# Reshaping a two-helix minibinder against flagellar assembly protein H

A phenylalanine sits on one of the target's helices, with leucines and a methionine nearby and charged side chains farther out. The target is flagellar assembly protein H from Lachnospiraceae, and the starting design laid two helices across this oily patch. Every structure here is a computed model, and every binding outcome is a prediction rather than a measurement.

Target sequence: MKSQQYTLEEIFQKKLLLLIPFYIFSHETQFSEYEKNKTKLRLLQEEYEIIKSKLEEFLNRGIISEYTRCTIMDMSNKVLEHIAIKYNSVREGVSAVMGGKVLEYEAKTIKREGIREGIRQGLEQGLEQGIIGTVSILRNLGVPAQTILVKIQEQYHLSPEAAQAYL

Starting minibinder: SEELEKEMLRAKGRVRITLALQFGNYKELVKEDLKEKLGQGYIDEEEYKELRKESDKFLKIAHRNYLKLKLAEVEEKYAEKAKQ

The predicted pose of the binder on its target:
């Protein structure tokens, strides 16, 4: 991203919204200054309040789905955790803006819309049940345990240690 | 205990799989979005190549560091259980 000089305005005008999580890199060289200066940190937080507001505007206009908005917000937090790991005030200050109450899910709304968190939870649980079911079927067919171990590692991309835990 | 160790390893495995799916999905979304923007003329081919390279690099690093943080959370949870 440092080799790309997109401003926040250009990102929204070009509709490059999925690059928003990487926008924080434009501020990376200033993190030590932001950590020491609450006024400058507040300005960064205000910029992210604008990002959040613009994403909500685009959602309301139907330009993006709720899934897309949540995906951008969630990835923004993940990238922030990475690049601001040594700067607690920056990380916490931006995360507080980005991880606000909108990302706290009401279970009915999230499940009804089939959105990011419900899909993620279902994939986690379904994947584990799939592994358990596969092991059970293979055992019932008389497949040797060592063969089961190899097959579930291949099918589910498990480490040998993780695969052993299902046997 | 042996049962707590097995439980921890399974929890770690679930974290690895979940994050791989999430970061893999995001990488594909970014790739598809950049291809669309290239086709619409919002970016040119050189911008596309550079954005693909930069986004892939940062997603790989973000995935690795976020996985490290999440695995540490699992280990702390099970260390606390072992004290009980």
């Amino acid at each position: 991203m440092k080799s790309q000089q997109y401003t926040l305005e250009e990102i929204f005008q070009k509709k490059l919204l999925l690059l928003i999580p990487f926008y924080i890199f434009s501020h990376e060289t200033q993190f030590s200054e932001y950590e020491k200066n609450k006024t400058k940190l507040r300005l960064l937080q205000e910029e992210y309040e604008i990002i959040k507001s613009k994403l909500e505007e685009f959602l309301n206009r139907g330009i993006i789905s709720e899934y897309t908005r949540c995906t951008i917000m969630d990835m923004s937090n993940k990238v922030l955790e990475h690049i601001a790991i040594k700067y607690n005030s920056v990380r916490e200050g931006v995360s507080a803006v980005m991880g606000g109450k909108v990302l706290e899910y009401e279970a009915k709304t999230i499940k009804r819309e089939g959105i990011r968190e419900g899909i993620r939870q279902g994939l986690e649980q379904g994947l584990e049940q799939g592994i358990i079911g596969t092991v059970s079927i293979l055992r019932n067919l008389g497949v040797p345990a060592q063969t089961i171990l190899v097959k579930i590692q291949e099918q589910y991309h498990l480490s040998p240690e993780a695969a052993q835990a299902y046997l | 205990s042996e049962e707590l160790e097995k439980e921890m390893l399974r929890a770690k495995g679930r974290v690895r799989i979940t994050l791989a799916l999430q970061f893999g999905n995001y990488k594909e979304l970014v790739k598809e979005d950049l291809k669309e923007k290239l086709g619409q003329g919002y970016i040119d081919e050189e911008e596309y190549k550079e954005l693909r390279k930069e986004s892939d690099k940062f997603l790989k690093i973000a995935h690795r560091n976020y996985l490290k943080l999440k695995l540490a959370e699992v280990e702390e949870k099970y260390a606390e259980k072992a004290k009980q």

That phenylalanine is the target's F22. All changes were made to the binder, each variant building on the running best.

## 1. R14P+Y42R

The binder's R14, on helix 1, formed a salt bridge with target E128. Its loop residue Y42 lay against target K14 and hydrogen-bonded to it through its own backbone.

The predicted effect was strongly unfavorable, and no reliable complex emerged. Proline disrupts helices, and arginine brings positive charge near the target's lysines, so either could have been responsible.

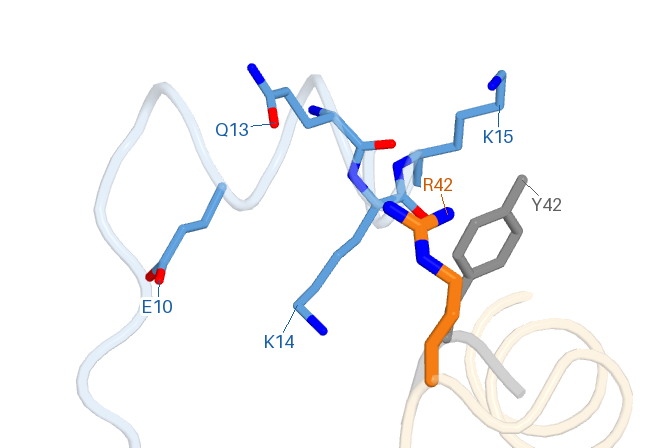
Y42R laid onto the earlier pose near target E10, Q13, K14 and K15, with the old side chain gray, the new one orange and target residues blue. Each close-up shows one of several predicted models, with close polar atoms joined by dashes; the text goes by what most predictions agree on, which may be fewer bonds.

## 2. K37E+E54D

Binder K37, on helix 1, rested against target K15 and L16 and hydrogen-bonded to the K15 backbone. E54, on helix 2, grazed target S3.

Against the running best, this variant was predicted to be far worse, with no convincing placement. Glutamate cannot donate lysine's hydrogen bond, and aspartate is a poor helix former. Both may have mattered.

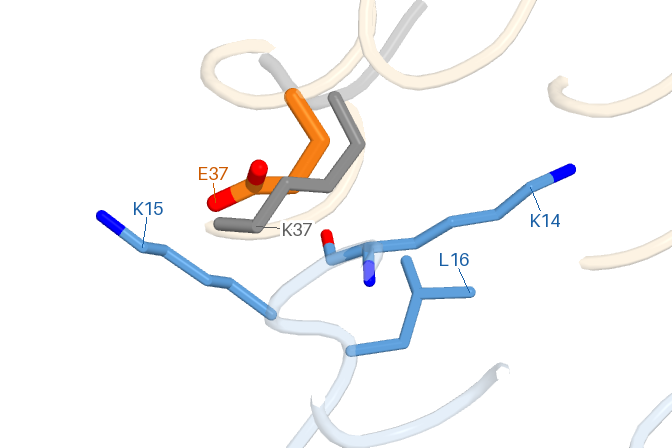
K37E beside target K14, K15 and L16.

## 3. L21M+K37Y

Binder L21, on helix 1, had no lasting target contact, while K37 held the target's K15–L16 loop.

The pair sharply reduced predicted binding and left the docking uncertain. A rigid tyrosine ring may fit that loop badly, though the methionine cannot be excused.

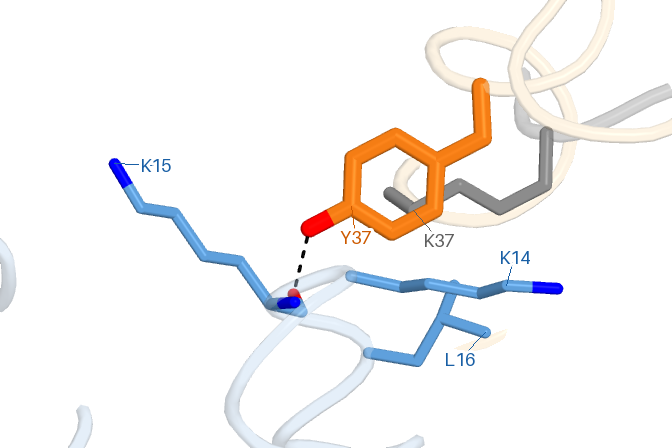
K37Y near target K14, K15 and L16.

## 4. Y26L+E54Q

Binder Y26, on helix 1, nestled among target L18, F22, T71 and M75 and hydrogen-bonded to the L18 backbone. E54 only brushed target S3.

The prediction was a large loss of affinity, without a trustworthy pose. Leucine lacks both the ring and the hydroxyl, making it the likelier cause, although it was not tested alone.

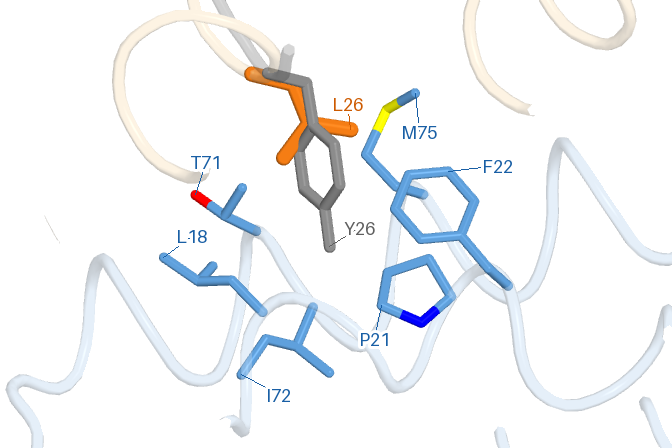
Y26L among target L18, P21, F22, T71, I72 and M75.

## 5. R14L+K37L

Binder R14 paired with target E128, and K37 lay along target K15 and L16, bonded to the loop's backbone.

The predicted outcome was a gain, and this variant became the running best. The binder shifted: L14 met target V143 and K151, while L37 kept K15 and L16 without the hydrogen bond. Binder I17 traded target L127 and L158 for L141.

Neither polar interaction was indispensable, then. Leucine favors helices and is cheaper to bury than a charged group, which may have helped at either position.

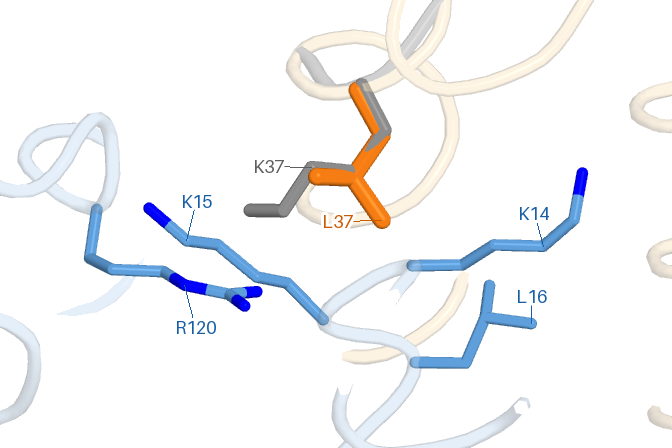
K37L near target K14, K15, L16 and R120, with the old binder laid onto the new pose.

## 6. L21N+Y26I

Binder L21 now touched target T134. Y26 retained its bond to the target's L18 backbone and contacted L18, P21, T71 and M75.

The effect on modelled binding was severely unfavorable, and no dependable pose was found. Again an aliphatic residue had replaced the tyrosine, suggesting that its ring or hydroxyl mattered. Asparagine might also have weakened the helix.

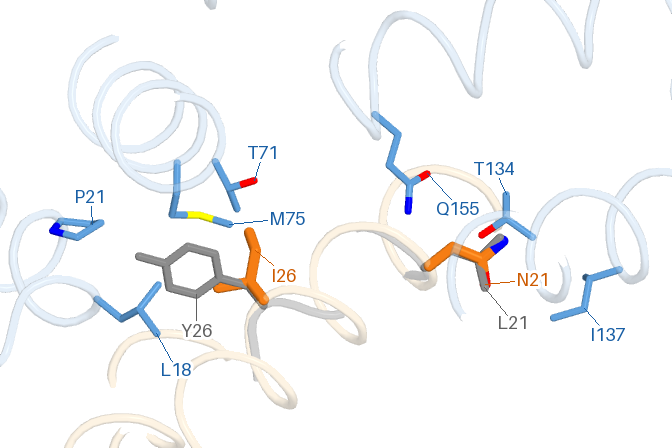
Y26I and L21N laid onto the earlier pose, with target L18, P21, T71, M75, T134, I137 and Q155.

## 7. F58M+L59V

On helix 2, binder F58 covered target M1, F22 and F25, and its neighbor L59 also touched F22.

This variant was predicted to bind better and replaced the running best. M58 kept target F22 and F25, V59 kept F22, and binder Y26 regained contact with that same ring. A flexible methionine and a smaller valine may have let the helices settle around F22, though their contributions cannot be separated.

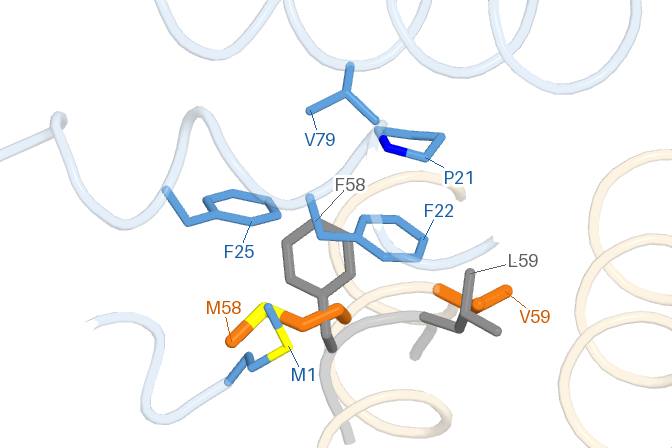
F58M and L59V with target M1, P21, F22, F25 and V79.

## 8. L21R+E54Y

Binder L21 lay against target T134, I137 and L138, while E54 just reached target K2.

Together the changes improved predicted binding, and both were carried forward. In a shifted pose, R21 formed salt bridges with target E124 and E128, and Y54 lightly touched target S3, Q4, L19 and F22. Binder L14 lost target V143 and K151, and I17 lost L141.

Arginine's reach and charge suit a pair of glutamates, a plausible source of the gain, but the tyrosine may have shared in it.

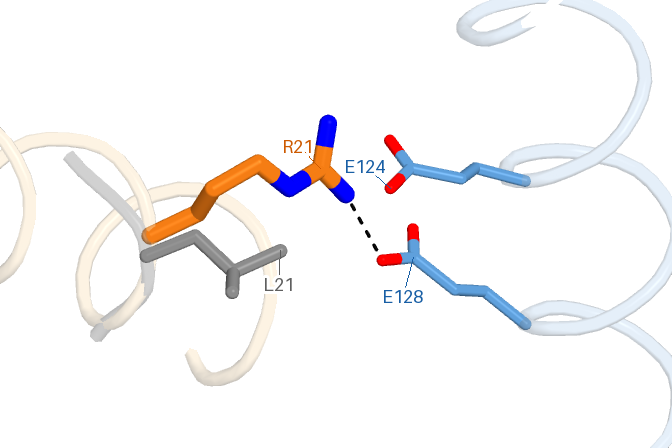
L21R with target E124 and E128, the old binder laid onto the new pose.

## 9. L34I+E50R

Binder L34, on helix 1, skimmed target L16. E50, on helix 2, had no regular partner.

No real change in affinity was predicted, so the running best stayed. I34 made no persistent contact, and R50 grazed target Q4. The pose moved, bringing binder L9 to target E161 and R10 to A165 and Y166, without evident benefit. Both changed positions appeared peripheral.

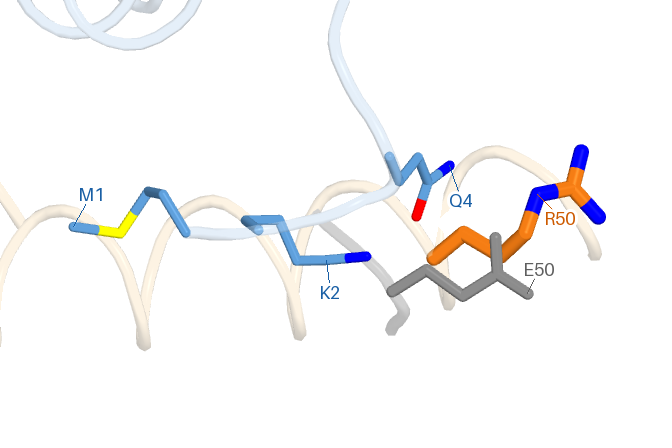
E50R near target M1, K2 and Q4.

## 10. R21M+M58F

Binder R21 bridged target E124 and E128, and M58 sat on target F22 and F25.

The computed outcome was a heavy loss, with no credible complex. Phenylalanine had been workable at 58 in earlier designs, so suspicion falls on removing the salt bridges. Still, the ring may have fitted less well in this newer setting.

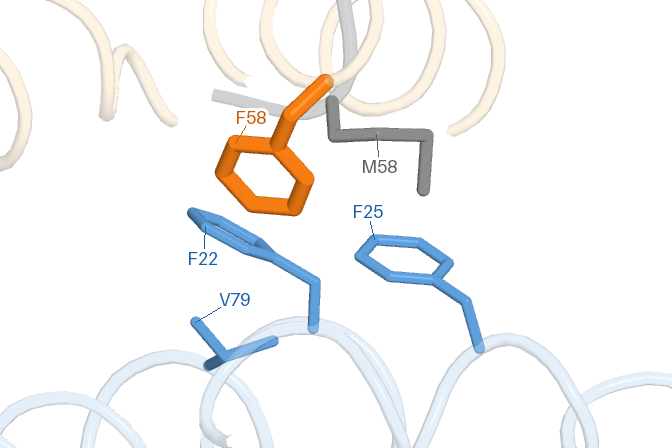
M58F beside target F22, F25 and V79.

## 11. L29F+E47I

Binder L29, on helix 1, made glancing contact with target L18, Y67 and T71. E47, on helix 2, formed a salt bridge with target K14.

The predicted effect was unfavorable. F29 pressed more fully against those residues and reached target T68, but I47 had no stable partner. The pose shifted, and binder Y66 lost target E81. The added packing perhaps failed to repay the lost salt bridge, or the ring itself displaced the binder.

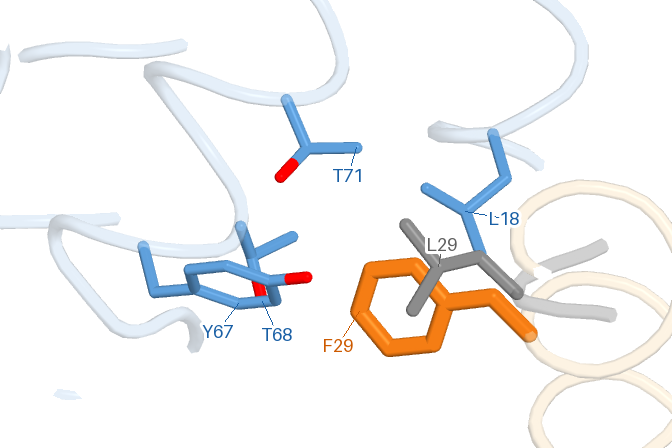
L29F against target L18, Y67, T68 and T71.

## 12. L37K+H63F

Binder L37 touched target K15, whereas H63, on helix 2, made no sustained contact.

This variant was computed to be worse than the running best. K37 touched target K15 and L16 without recovering its original hydrogen bond, and F63 found no partner. The contacts do not explain the decline well, though a lysine beside the target's lysines could carry an electrostatic cost.

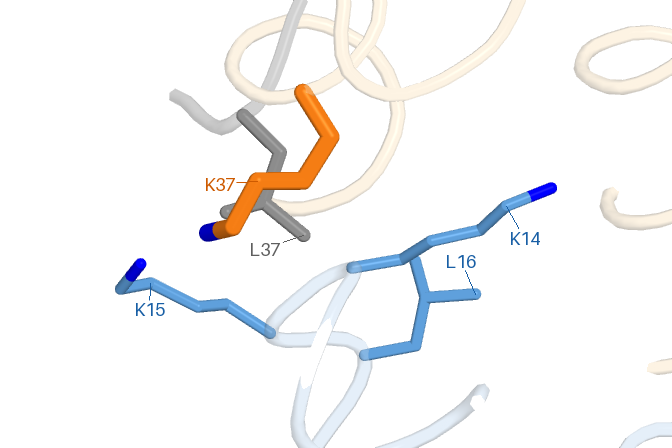
L37K alongside target K14, K15 and L16.

## 13. E47D+Y54N

Binder E47 paired with target K14, and Y54 brushed target S3, Q4, L19 and F22.

Shortening both side chains reduced predicted binding. Neither new residue held a target contact. Aspartate kept the charge but apparently lacked the reach, while asparagine gave up the ring's light packing. Both are also weaker helix formers.

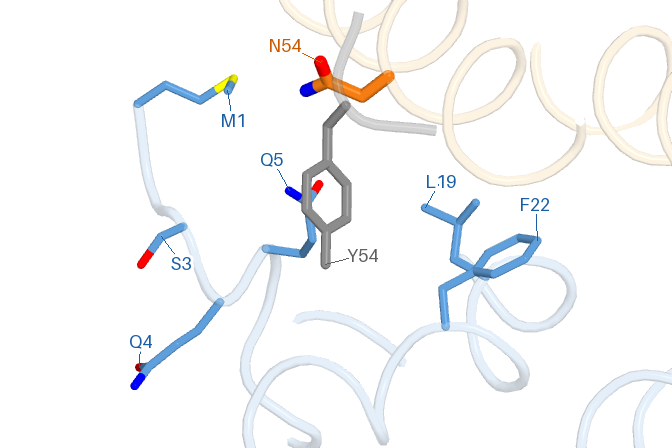
Y54N near target M1, S3, Q4, Q5, L19 and F22.

## 14. L37H+L51M

Binder L37 leaned on target K15, and L51, on helix 2, contacted target Y6 and L16.

Predicted affinity was essentially unchanged, and the running best was kept. H37 hydrogen-bonded to the backbones of target K14 and K15 and touched L16, while M51 preserved leucine's contacts. As the pose shifted, binder Y42 lost its hydrogen bond and packing with target K15, perhaps cancelling any benefit.

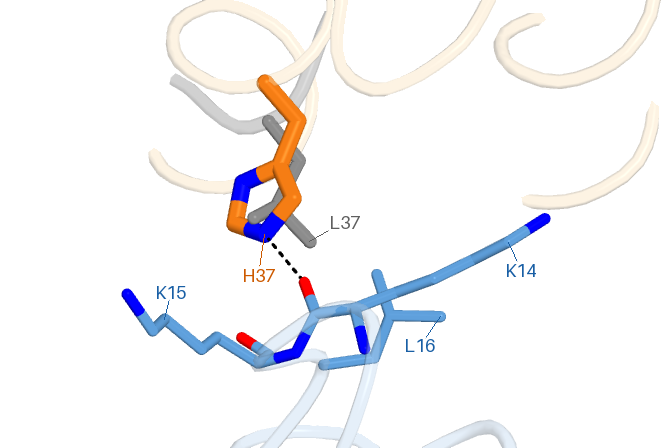
L37H next to target K14, K15 and L16.

## 15. R21Y+Y26H

Binder R21 engaged target E124 and E128. Y26 bonded to the target's L18 backbone amid L18, P21, F22, T71 and M75.

The predicted result was a large loss. The pose shifted, and Y21 had no consistent contact. H26 kept the hydrogen bond and most of the packing, losing only target T71. That points toward the missing salt bridges, although the smaller, more polar histidine could also have hurt.

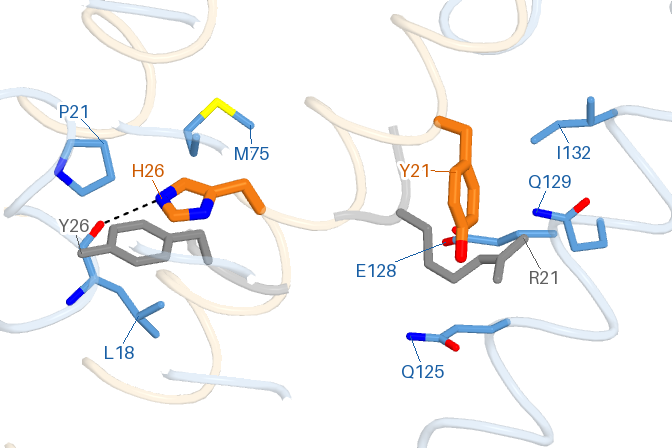
Y26H and R21Y with target L18, P21, M75, Q125, E128, Q129 and I132.

## What this target wants from a binder

The best design overall was variant 8, carrying R14L+L21R+K37L+E54Y+F58M+L59V. It was predicted to bind far better than the start, with a confidently modelled interface.

Final minibinder: SEELEKEMLRAKGLVRITLARQFGNYKELVKEDLKELLGQGYIDEEEYKELRKYSDKMVKIAHRNYLKLKLAEVEEKYAEKAKQ

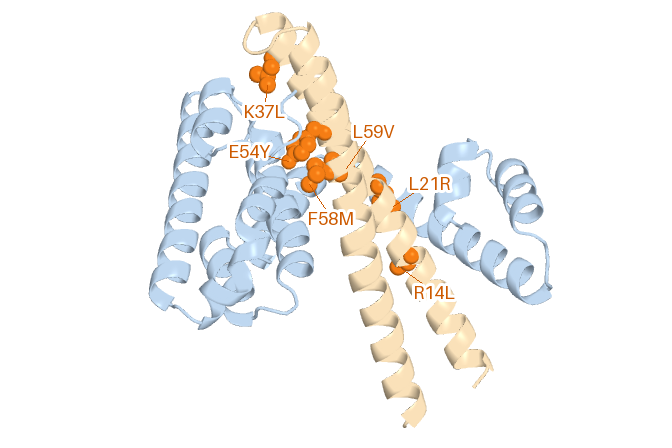
The whole final complex, with the target pale blue, the binder pale orange and side chains that differ from the start as orange spheres.

The predictions favor a hydrophobic center around target L18, F22, F25 and M75. Tyrosine at binder position 26 supplied both packing and a hydrogen bond to the target backbone, while methionine at 58 and valine at 59 fitted around F22. Binder F23, V30 and L51 extended the nonpolar surface.

At the edges, they favor long, complementary charged side chains: arginine at binder 21 for target E124 and E128, and glutamate at 47 for target K14. Binder Y66, L69 and K70 met target E81, though none was varied. Beside the target's K15–L16 loop, leucine or histidine at binder 37 was accommodated, with Y42 close by.

Because changes came in pairs, the warnings are provisional. The predictions argue against replacing Y26, removing the charge at 21 once its salt bridges have formed, shortening or neutralizing E47, putting glutamate or tyrosine at 37, and placing proline within helix 1.